User: The target is a bacterial HIT family protein, and the binder is a nanobody of 117 residues.
Target sequence: MNFQLHPRLEQDCIEIGRLSLSRLLLMNDSQYPWCILVPEREDISEIYQLSPTDQQQLQQESCLLSKTLAEIYNADKMNIAAIGNMVPQLHIHHIVRYRNDRAWPAPVWGQFDAIPYGKKQLKEQISVIKLAMKAALID
Starting nanobody: QVQLVESGGGLVQAGGSLRLSCAASGITVSKYYMAWYRQDPGKQRALVARIYTVGIAFYDDSVKGRFTISRDNAKNTVHLQMNSLKPEDTAVYYCNAQKGMGTPDYWGQGTQVTVSS

Backbone model:
């Protein structure tokens, strides 16, 4: 299989690693702890196009990621969304929200420009997420 | 009103150890990112160590293997055990608390650590 990540996701995100089905990405916006799952299947733009087995696997990976992020980042709420108008490749956002974050209570889209991570901050967040997800990440 | 009070600083010979403590009030340390930063004269504060609510700790490369961050939930305190101290560890050390990434921080007043050769 010649799965390739969409160029826009490659540009805007940092790869954390791979789960059984999905690639795990960190959105390069330091305003919110924000991860993305991308099922590694060719020509998939919608969840219903995945096989039933892959749909179940995606749900399991999404629930694990959501719980892990909520715990390590003290989430007030998780926002989970698939919004493919600009990037049609299926990708599932997992965003930690706080009642005092910049965009609360609105969704993060259309509120503020991204603020990229600094180098040391990025190293810290990647390290923490990798450690927290270690049991599910594939070497 | 959030208050963070550092203690345990002082003068120590190179190779020695110190244990810093941060007593917190107005927050519960188990529900916050707790961190230690240090500041050399004329420089910005730099992260030394952070402990996440799930017990995962992150350390700056310059202190890995020598320093350990921990918390005592019963006493609502955070500690920094500093072993194998070097003269370059000389700085004012500050306790820091955040609820989450991108939220406002709270800072202590700092405690001086001086490591003599």
């Amino acid at each position: 299989m010649n799965f390739q990540l969409h160029p826009r996701l490659e540009q805007d995100c940092i790869e954390i690693g791979r789960l059984s089905l999905s690639r795990l990405l960190l959105m390069n916006d330091s305003q919110y702890p924000w991860c993305i799952l991308v099922p590694e299947r060719e020509d998939i733009s919608e969840i219903y196009q995945l096989s039933p087995t892959d749909q179940q696997q995606l749900q399991q990976e999404s629930c694990l990621l959501s719980k892990t992020l909520a715990e390590i980042y003290n989430a007030d709420k998780m926002n989970i969304a698939a919004i493919g108008n600009m990037v049609p490749q299926l990708h599932i956002h997992h965003i930690v929200r706080y009642r005092n974050d910049r965009a609360w209570p609105a969704p993060v889209w259309g509120q503020f420009d991204a603020i990229p991570y600094g180098k040391k901050q990025l190293k810290e967040q990647i390290s923490v997420i990798k450690l927290a997800m270690k049991a599910a990440l594939i070497d | 009103q959030v208050q963070l009070v550092e203690s345990g600083g002082g003068l120590v010979q190179a190779g020695g150890s110190l244990r810093l403590s941060c007593a917190a009030s107005g927050i519960t340390v188990s529900k916050y990112y707790m961190a230690w930063y240090r500041q050399d004269p004329g420089k910005q504060r730099a992260l030394v160590a952070r402990i996440y609510t799930v017990g995962i700790a992150f350390y700056d490369d310059s202190v890995k293997g020598r320093f350990t961050i921990s918390r005592d939930n019963a006493k609502n305190t955070v500690h920094l055990q500093m072993n194998s101290l070097k003269p370059e560890d000389t700085a004012v050390y500050y306790c820091n608390a955040q609820k989450g990434m991108g939220t406002p921080d709270y800072w202590g007043q700092g405690t001086q650590v001086t490591v003599s050769s």
What does the site look like?

Advisor: It includes two helical stretches of the target, Glu71 to Tyr73 and Lys120 to Ala132, along with Asp76 on a strand and loop residues such as Pro33, Asn74, Tyr98 and Tyr117. All structures and binding outcomes here are computed, not measured. Numbering runs sequentially along each chain, without an antibody scheme. Substitutions are always in the binder, and each mutant is compared with the parent, the best design so far.

User: Does p.Tyr33Ser/p.Arg50Asn/p.Phe58Lys/p.Gly100Pro bring about stronger binding than that of the starting design?

Advisor: No, predicted binding weakens greatly, and no reliable complex emerges. In the parent, CDR1 Tyr33 rests against target Tyr73. In CDR2, Arg50 forms a salt bridge with target Glu124, and Phe58 lies against Glu124 and Ser127. CDR3 Gly100 only grazes the target. Losing both a charge pair and aromatic packing could explain the result, but no substitution is isolated.

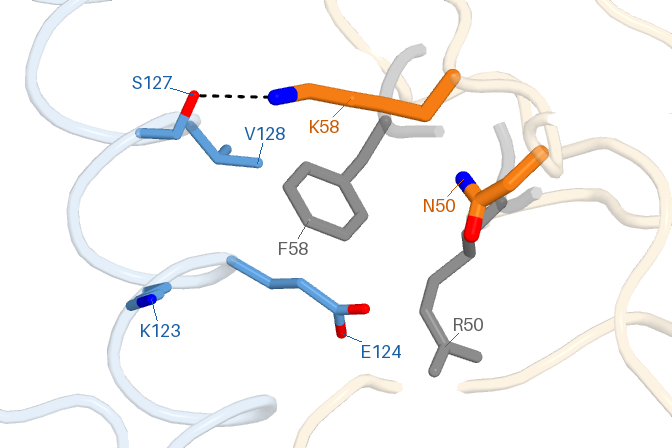
Substitutions p.Arg50Asn/p.Phe58Lys near target Lys123, Glu124 and Ser127, with old side chains gray, new ones orange and target residues blue. Each close-up shows one of several predicted models, with close polar atoms joined by dashes; the discussion ignores those that don't recur across predictions.

User: Relative to the parent, is p.Ile56Tyr/p.Thr103Ile a tighter or a looser binder?

Advisor: Neither; predicted affinity is about the same, so the parent stays. At CDR2 position 56, tyrosine keeps target Leu131 and Ala132 but trades Val128 for Ile72, one hydrophobic partner for another. CDR3 Ile103 adds target Asn100 and Asp101 to its Tyr98 contact, while binder Lys99 loses a backbone hydrogen bond to Asn74. Gains and losses may cancel.

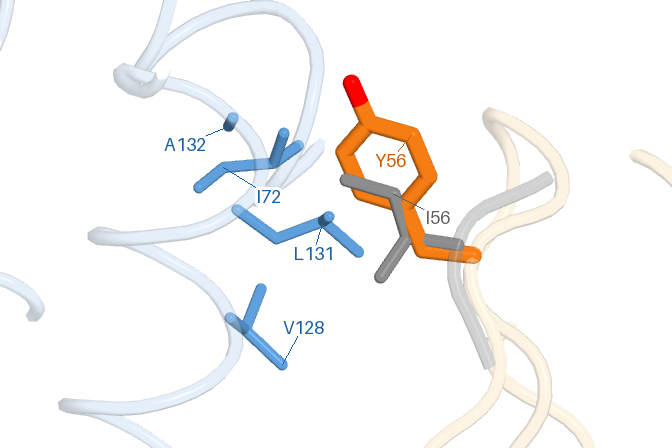
Substitution p.Ile56Tyr with target Ile72, Val128, Leu131 and Ala132.

User: Is binding enhanced by p.Tyr33Leu/p.Thr103Ser?

Advisor: Yes, the prediction is enhanced binding, and this becomes the parent. Leu33 gives up target Tyr73 and just brushes Ile72, while Ser103 leaves Tyr98 and skims Asn100. Binder Tyr52 now meets Tyr73, and Met101 loses target Tyr117. Smaller side chains may let the loops settle differently, but the contacts do not clearly explain the gain.

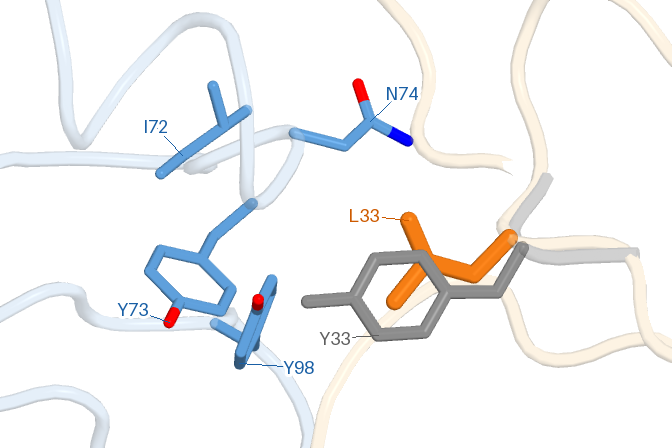
Substitution p.Tyr33Leu with target Ile72, Tyr73 and Asn74.

User: Does p.Thr53Ile/p.Phe58Tyr strengthen binding?

Advisor: No; modelled binding roughly matches the parent, which is retained. At CDR2 position 53, isoleucine stays against target Asn74 but lacks the hydroxyl for threonine's hydrogen bond to the Glu71 backbone. Tyr58 covers Glu124 and Ser127 as phenylalanine does, suggesting that the ring matters more than the added hydroxyl.

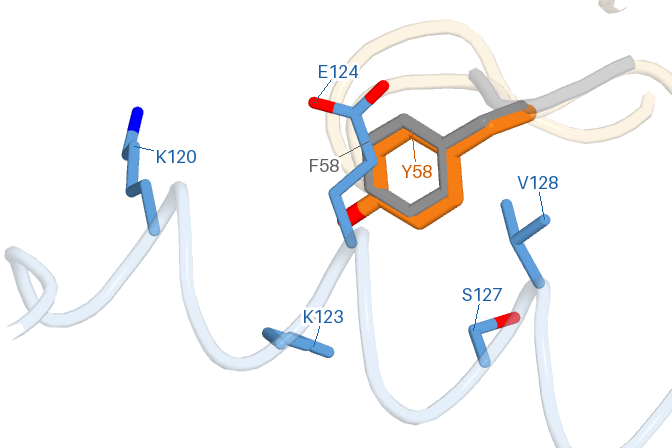
Substitution p.Phe58Tyr with target Lys123, Glu124 and Ser127.

User: Is p.Tyr52Asp/p.Phe58Tyr tighter or looser?

Advisor: Far looser in the prediction, with no dependable pose. The parent's CDR2 Tyr52 sets its ring against target Tyr73 and Val128 and hydrogen-bonds to Glu124 and Gln125. Aspartate removes the ring and would bring negative charge near Glu124. Since Tyr58 is tolerated in the previous mutant, Asp52 is the likelier cause.

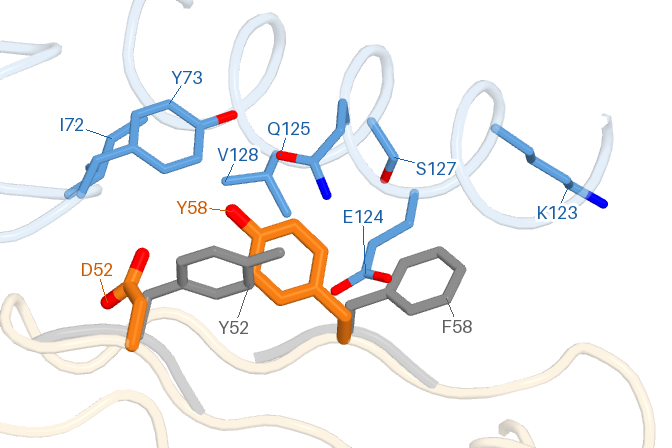
Substitutions p.Tyr52Asp/p.Phe58Tyr on the parent's pose, with target Tyr73, Glu124, Gln125 and Val128.

User: Does p.Thr53Ser/p.Ala57Thr/p.Met101Leu/p.Gly102Val enhance binding?

Advisor: Yes, computed binding improves, and all four pass into the new parent. Ser53 keeps the hydrogen bond to the target Glu71 backbone and adds one to Asn74, while Thr57 grazes Leu131. In CDR3, Leu101 retains methionine's contact with target Pro33, adds Tyr73 and Gln125, and bonds to Tyr98 through its backbone. Val102 also meets Tyr98, where glycine had no steady partner. Better packing and hydrogen bonding plausibly both help, though the credit cannot be divided.

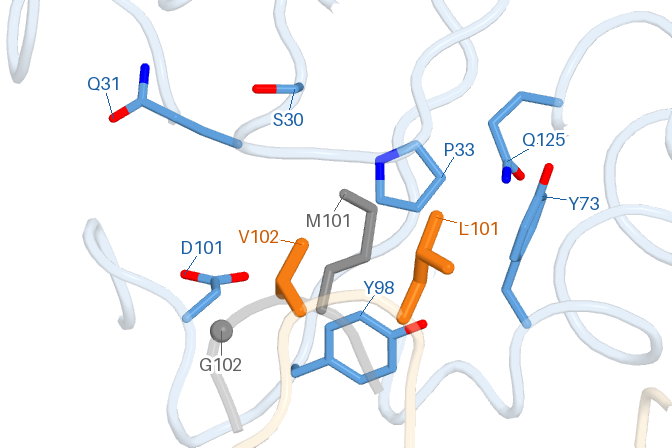
Substitutions p.Met101Leu/p.Gly102Val with target Pro33, Tyr73, Tyr98 and Gln125.

User: Does p.Tyr32Asn/p.Leu33Met bring about stronger binding?

Advisor: No; expected binding is level with the parent, so neither is kept. Both CDR1 positions touch target Asn74 only lightly, before and after. Binder Lys99 gains a salt bridge to target Asp76 and Val102 reaches Gln31, but Tyr52 loses Tyr73. Exchanging one marginal contact for another seems to achieve little.

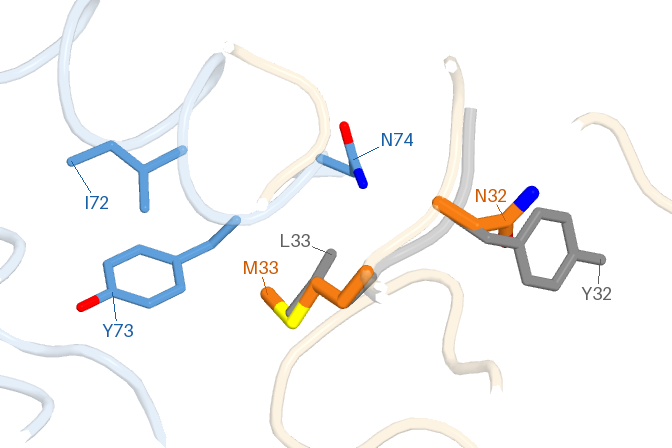
Substitutions p.Tyr32Asn/p.Leu33Met with target Ile72, Tyr73 and Asn74.

User: Relative to the parent, is p.Arg50Leu/p.Phe58Tyr tighter or looser?

Advisor: Much looser, by prediction, and no trustworthy complex forms. Leucine cannot replace the salt bridge from Arg50 to target Glu124. Phe58 lies along Lys123, Glu124 and Ser127, but tyrosine there is tolerated on an earlier parent, so suspicion falls on the lost arginine.

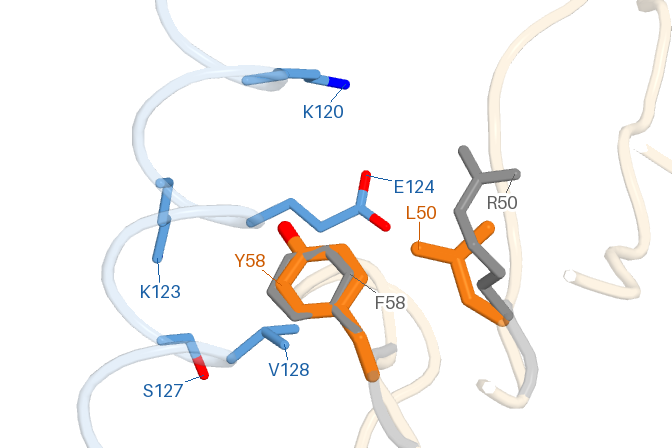
Substitutions p.Arg50Leu/p.Phe58Tyr on the parent's pose, with target Lys123, Glu124 and Ser127.

User: Is binding enhanced by p.Tyr52Pro/p.Val54Ala/p.Gly100Asp/p.Ser103Arg?

Advisor: No, predicted binding is greatly diminished, and the nanobody cannot be placed reliably. Proline removes the ring and hydroxyl of Tyr52, and alanine shortens CDR2 Val54, which sits against target Glu71 and Ile72. Two charges also enter CDR3 at positions with only glancing contacts. Any of these could contribute.

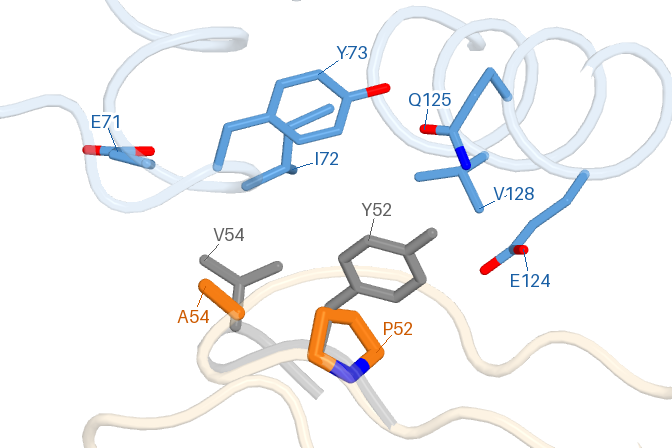
Substitutions p.Tyr52Pro/p.Val54Ala on the parent's pose, with target Glu71, Ile72, Glu124 and Val128.

User: Does p.Tyr52Arg/p.Val54Ile/p.Leu101Pro/p.Ser103Ala give stronger binding?

Advisor: No, modelled binding weakens sharply. Arg52 forms a salt bridge with target Glu124, bonds to the Ile72 backbone and keeps Val128, but loses Tyr73 and Gln125. Pro101 loses those same partners and, lacking a backbone NH, the hydrogen bond to Tyr98. Ile54 and Ala103 keep their predecessors' contacts. An extra charge pair apparently cannot offset the losses.

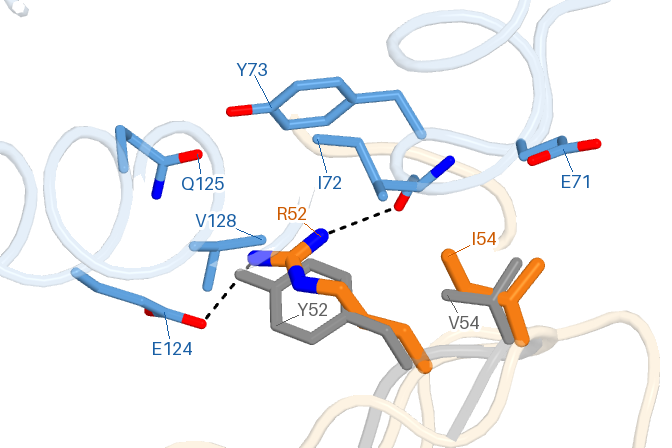
Substitutions p.Tyr52Arg/p.Val54Ile with target Glu71, Ile72, Tyr73 and Glu124.

User: Is p.Leu33Ile/p.Tyr52His/p.Phe58Leu/p.Val102Leu a tighter or a looser binder?

Advisor: It is predicted to be far looser, without a credible pose. Each substitution looks conservative, yet histidine is shorter than Tyr52 and may not span target Val128 and Glu124, while Leu58 removes the flat ring along that helix. Residue 33's light contacts and Val102's contact with target Tyr98 may change too, so the cause remains uncertain.

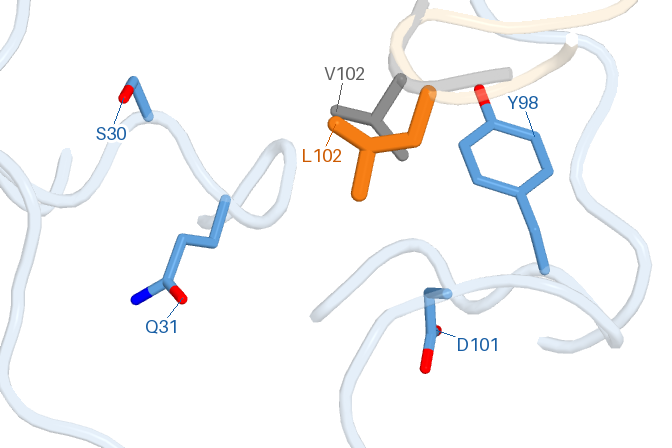
Substitution p.Val102Leu with target Ser30, Gln31, Tyr98 and Asp101.

User: Does p.Tyr52Lys/p.Ser53Lys/p.Val102Pro/p.Ser103Asn enhance binding?

Advisor: No, computed binding falls steeply, again with no reliable placement. Long, flexible lysines replace the Tyr52 ring and the small Ser53 that bonds to target Glu71 and Asn74. Proline may also constrain CDR3 beside target Tyr98, whereas Ser103 has little contact to lose. Positive charge near the target's glutamates does not seem sufficient.

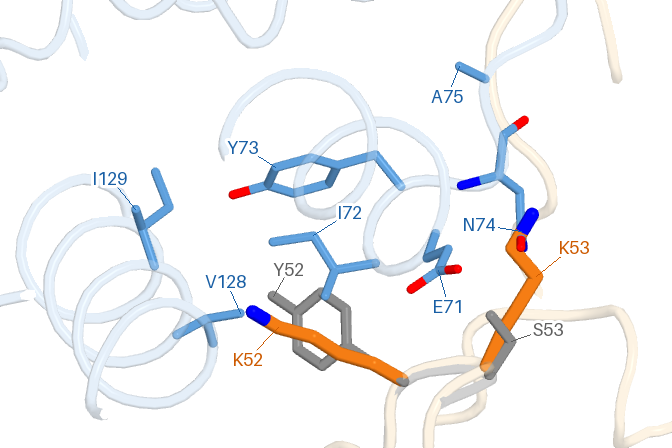
Substitutions p.Tyr52Lys/p.Ser53Lys on the parent's pose, with target Glu71, Tyr73, Asn74 and Val128.

User: Does p.Arg50Thr/p.Val54Gln/p.Leu101Tyr/p.Ser103Ala bring about stronger binding?

Advisor: No, predicted binding is much weaker. Thr50 makes a hydrogen bond to target Glu124 in place of the salt bridge, and Gln54 keeps Ile72 but loses Glu71. Tyr101 gives up the backbone bond to Tyr98 while reaching target Ser30 and hydrogen-bonding to Tyr117; Ala103 changes little. The lost charge pair is a plausible culprit, consistent with the other Arg50 mutants.

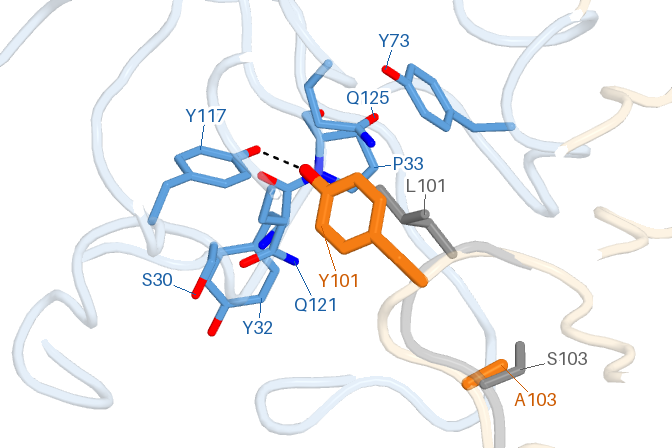
Substitutions p.Leu101Tyr/p.Ser103Ala with target Ser30, Pro33, Tyr73 and Tyr117.

User: Relative to the parent, is p.Tyr52Met/p.Val102Ile tighter or looser?

Advisor: Far looser, according to the prediction. Met52 keeps target Tyr73 but loses Val128 and the hydrogen bonds to Glu124 and Gln125. Ile102 adds target Gln31 and Asp101, while binder Leu101 slips off Pro33. With the earlier mutants, this suggests that position 52 needs tyrosine's combination of ring, reach and hydroxyl.

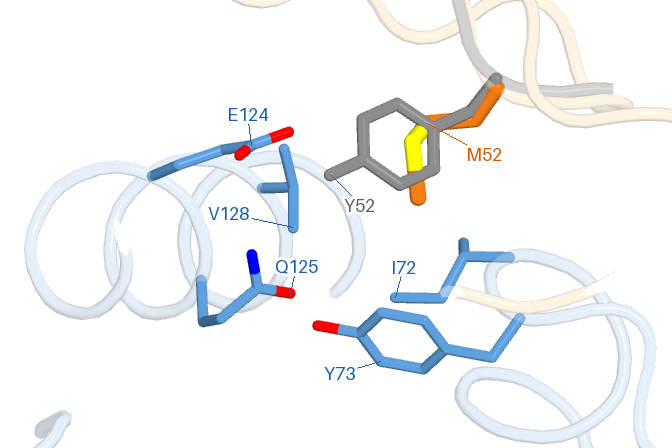
Substitution p.Tyr52Met with target Tyr73, Glu124, Gln125 and Val128.

User: Is binding enhanced by p.Phe58Tyr/p.Leu101Tyr/p.Val102Asn/p.Ser103Thr?

Advisor: No, predicted binding is essentially unaltered, and the parent stands. Tyr101 keeps leucine's partners, adds target Tyr117 and hydrogen-bonds to Gln121. Asn102 trades Tyr98 for a bond to the target Ser30 backbone, and Thr103 takes up Tyr98. However, Tyr58 loses Lys123, and binder Tyr52 loses Tyr73 and its bond to Gln125. Position 101 appears able to hold a ring, making Tyr101 a less likely cause of the drop seen alongside Thr50.

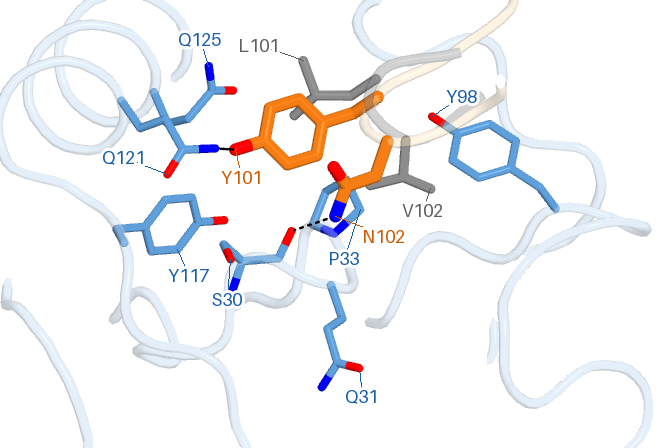
Substitutions p.Leu101Tyr/p.Val102Asn with target Ser30, Pro33, Tyr117 and Gln121.

User: Does p.Leu33Asn/p.Val102Gly strengthen binding?

Advisor: Yes, stronger binding is predicted, making this the parent. Where leucine only brushed the target, Asn33 hydrogen-bonds to the Ile72 backbone and to Asn74. Gly102 gives up close contact with target Tyr98, but binder Lys99 now lies against it and pairs with Asp76, and Leu101 reaches Tyr117. Binder Lys31 loses its backbone bond to Asn74, and Tyr52 loses Tyr73 and Gln125. A well-placed amide and a freer CDR3 may both contribute.

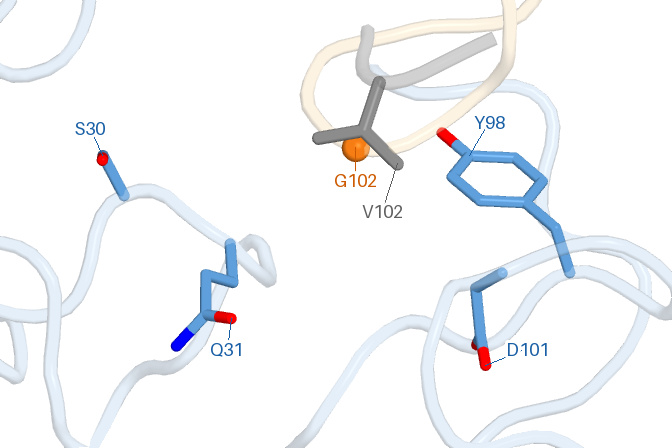
Substitution p.Val102Gly with target Ser30, Gln31, Tyr98 and Asp101.

User: Is p.Ser53Thr/p.Phe58Leu/p.Leu101Gln/p.Gly102Asn tighter or looser?

Advisor: Much looser in the model. Thr53 keeps serine's hydrogen bonds, and Leu58 trades target Lys123 for Val128. Gln101 keeps leucine's partners and bonds to target Tyr117 and the Ser30 backbone, while Asn102 bonds to the backbone of Ser30 and Gln31. The contacts alone do not explain the drop. Losing the ring at 58, or the cost of stripping water from polar groups, may be responsible.

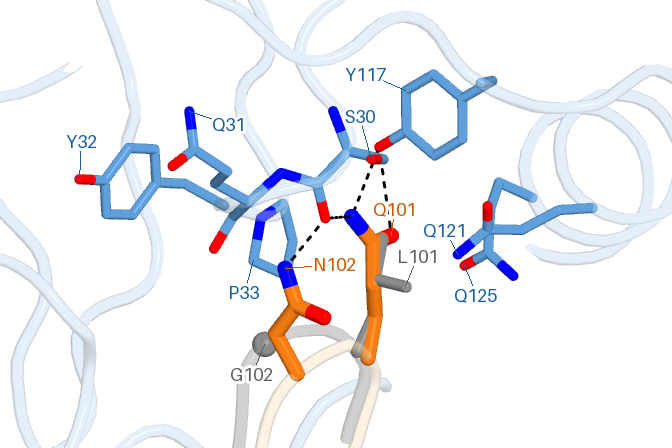
Substitutions p.Leu101Gln/p.Gly102Asn with target Ser30, Gln31, Pro33 and Tyr117.

User: Does p.Tyr32Asn/p.Asn33Gln/p.Leu101Arg/p.Ser103Thr enhance binding?

Advisor: No, predicted binding is diminished. Gln33, one carbon longer than asparagine, loses the hydrogen bonds to target Ile72 and Asn74. Arg101 bonds to target Ser30, Tyr117 and Gln125 but abandons Pro33 and Tyr73. Asn32 stays marginal, and Thr103 picks up target Asn100 as binder Pro104 loses it. Poorer fit at 33 and lost hydrophobic contact at 101 are both plausible causes.

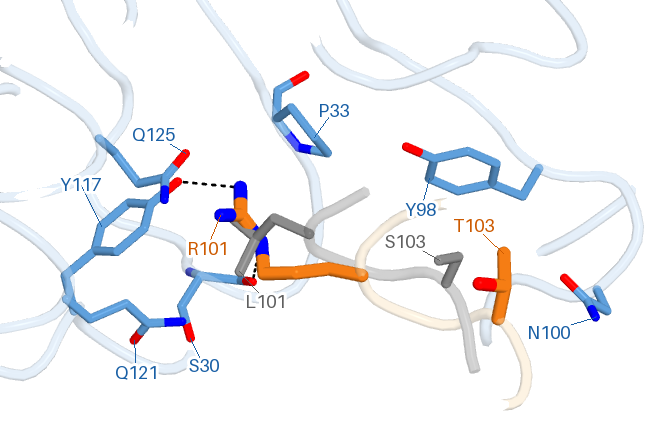
Substitutions p.Leu101Arg/p.Ser103Thr with target Ser30, Pro33, Tyr98 and Tyr117.

User: Which design is best overall?

Advisor: The parent that gained Asn33 and regained Gly102. Relative to the start it is p.Tyr33Asn/p.Thr53Ser/p.Ala57Thr/p.Met101Leu/p.Thr103Ser, and it is predicted to bind far better, with a confidently modelled interface.
Final sequence: QVQLVESGGGLVQAGGSLRLSCAASGITVSKYNMAWYRQDPGKQRALVARIYSVGITFYDDSVKGRFTISRDNAKNTVHLQMNSLKPEDTAVYYCNAQKGLGSPDYWGQGTQVTVSS

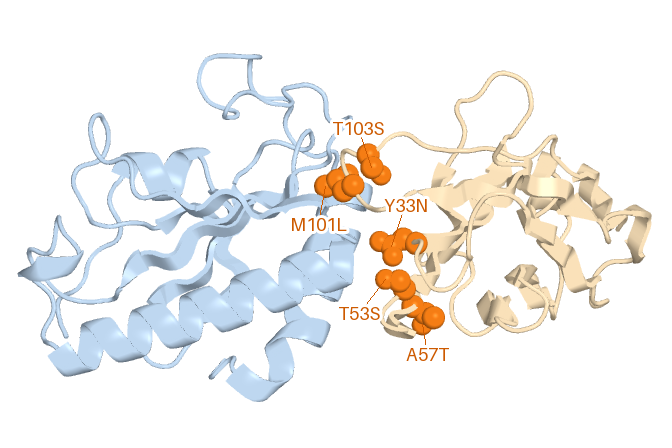
The whole final complex, target pale blue and binder pale orange, with side chains that differ from the start as orange spheres.

User: What does this target want from a binder?

Advisor: The predictions favor a CDR2 anchored around target Glu124, with Arg50 supplying a salt bridge and Tyr52 a hydrogen bond plus a ring against Ile72 and Val128. Every mutant replacing either is predicted to bind far worse, though each carries other substitutions too. They also favor phenylalanine or tyrosine at 58 and a hydrophobic residue at 56, facing target Leu131 and Ala132. Framework Asp60 and Asp61 pair with target Lys120 and Lys123, but are never varied.

Near target Glu71 to Asn74, the favored design uses short hydrogen-bonding side chains, Asn33 and Ser53, beside Val54. In CDR3, it has Lys99 paired with target Asp76, Leu101 against target Pro33, Tyr73 and Tyr117, and small residues at 102 and 103.

The predictions argue against replacing Arg50 or Tyr52 and, less firmly, against losing the ring at 58, lengthening Asn33, or putting glutamine, arginine or proline at 101. Extra hydrogen bonds alone are no assurance of better predicted binding.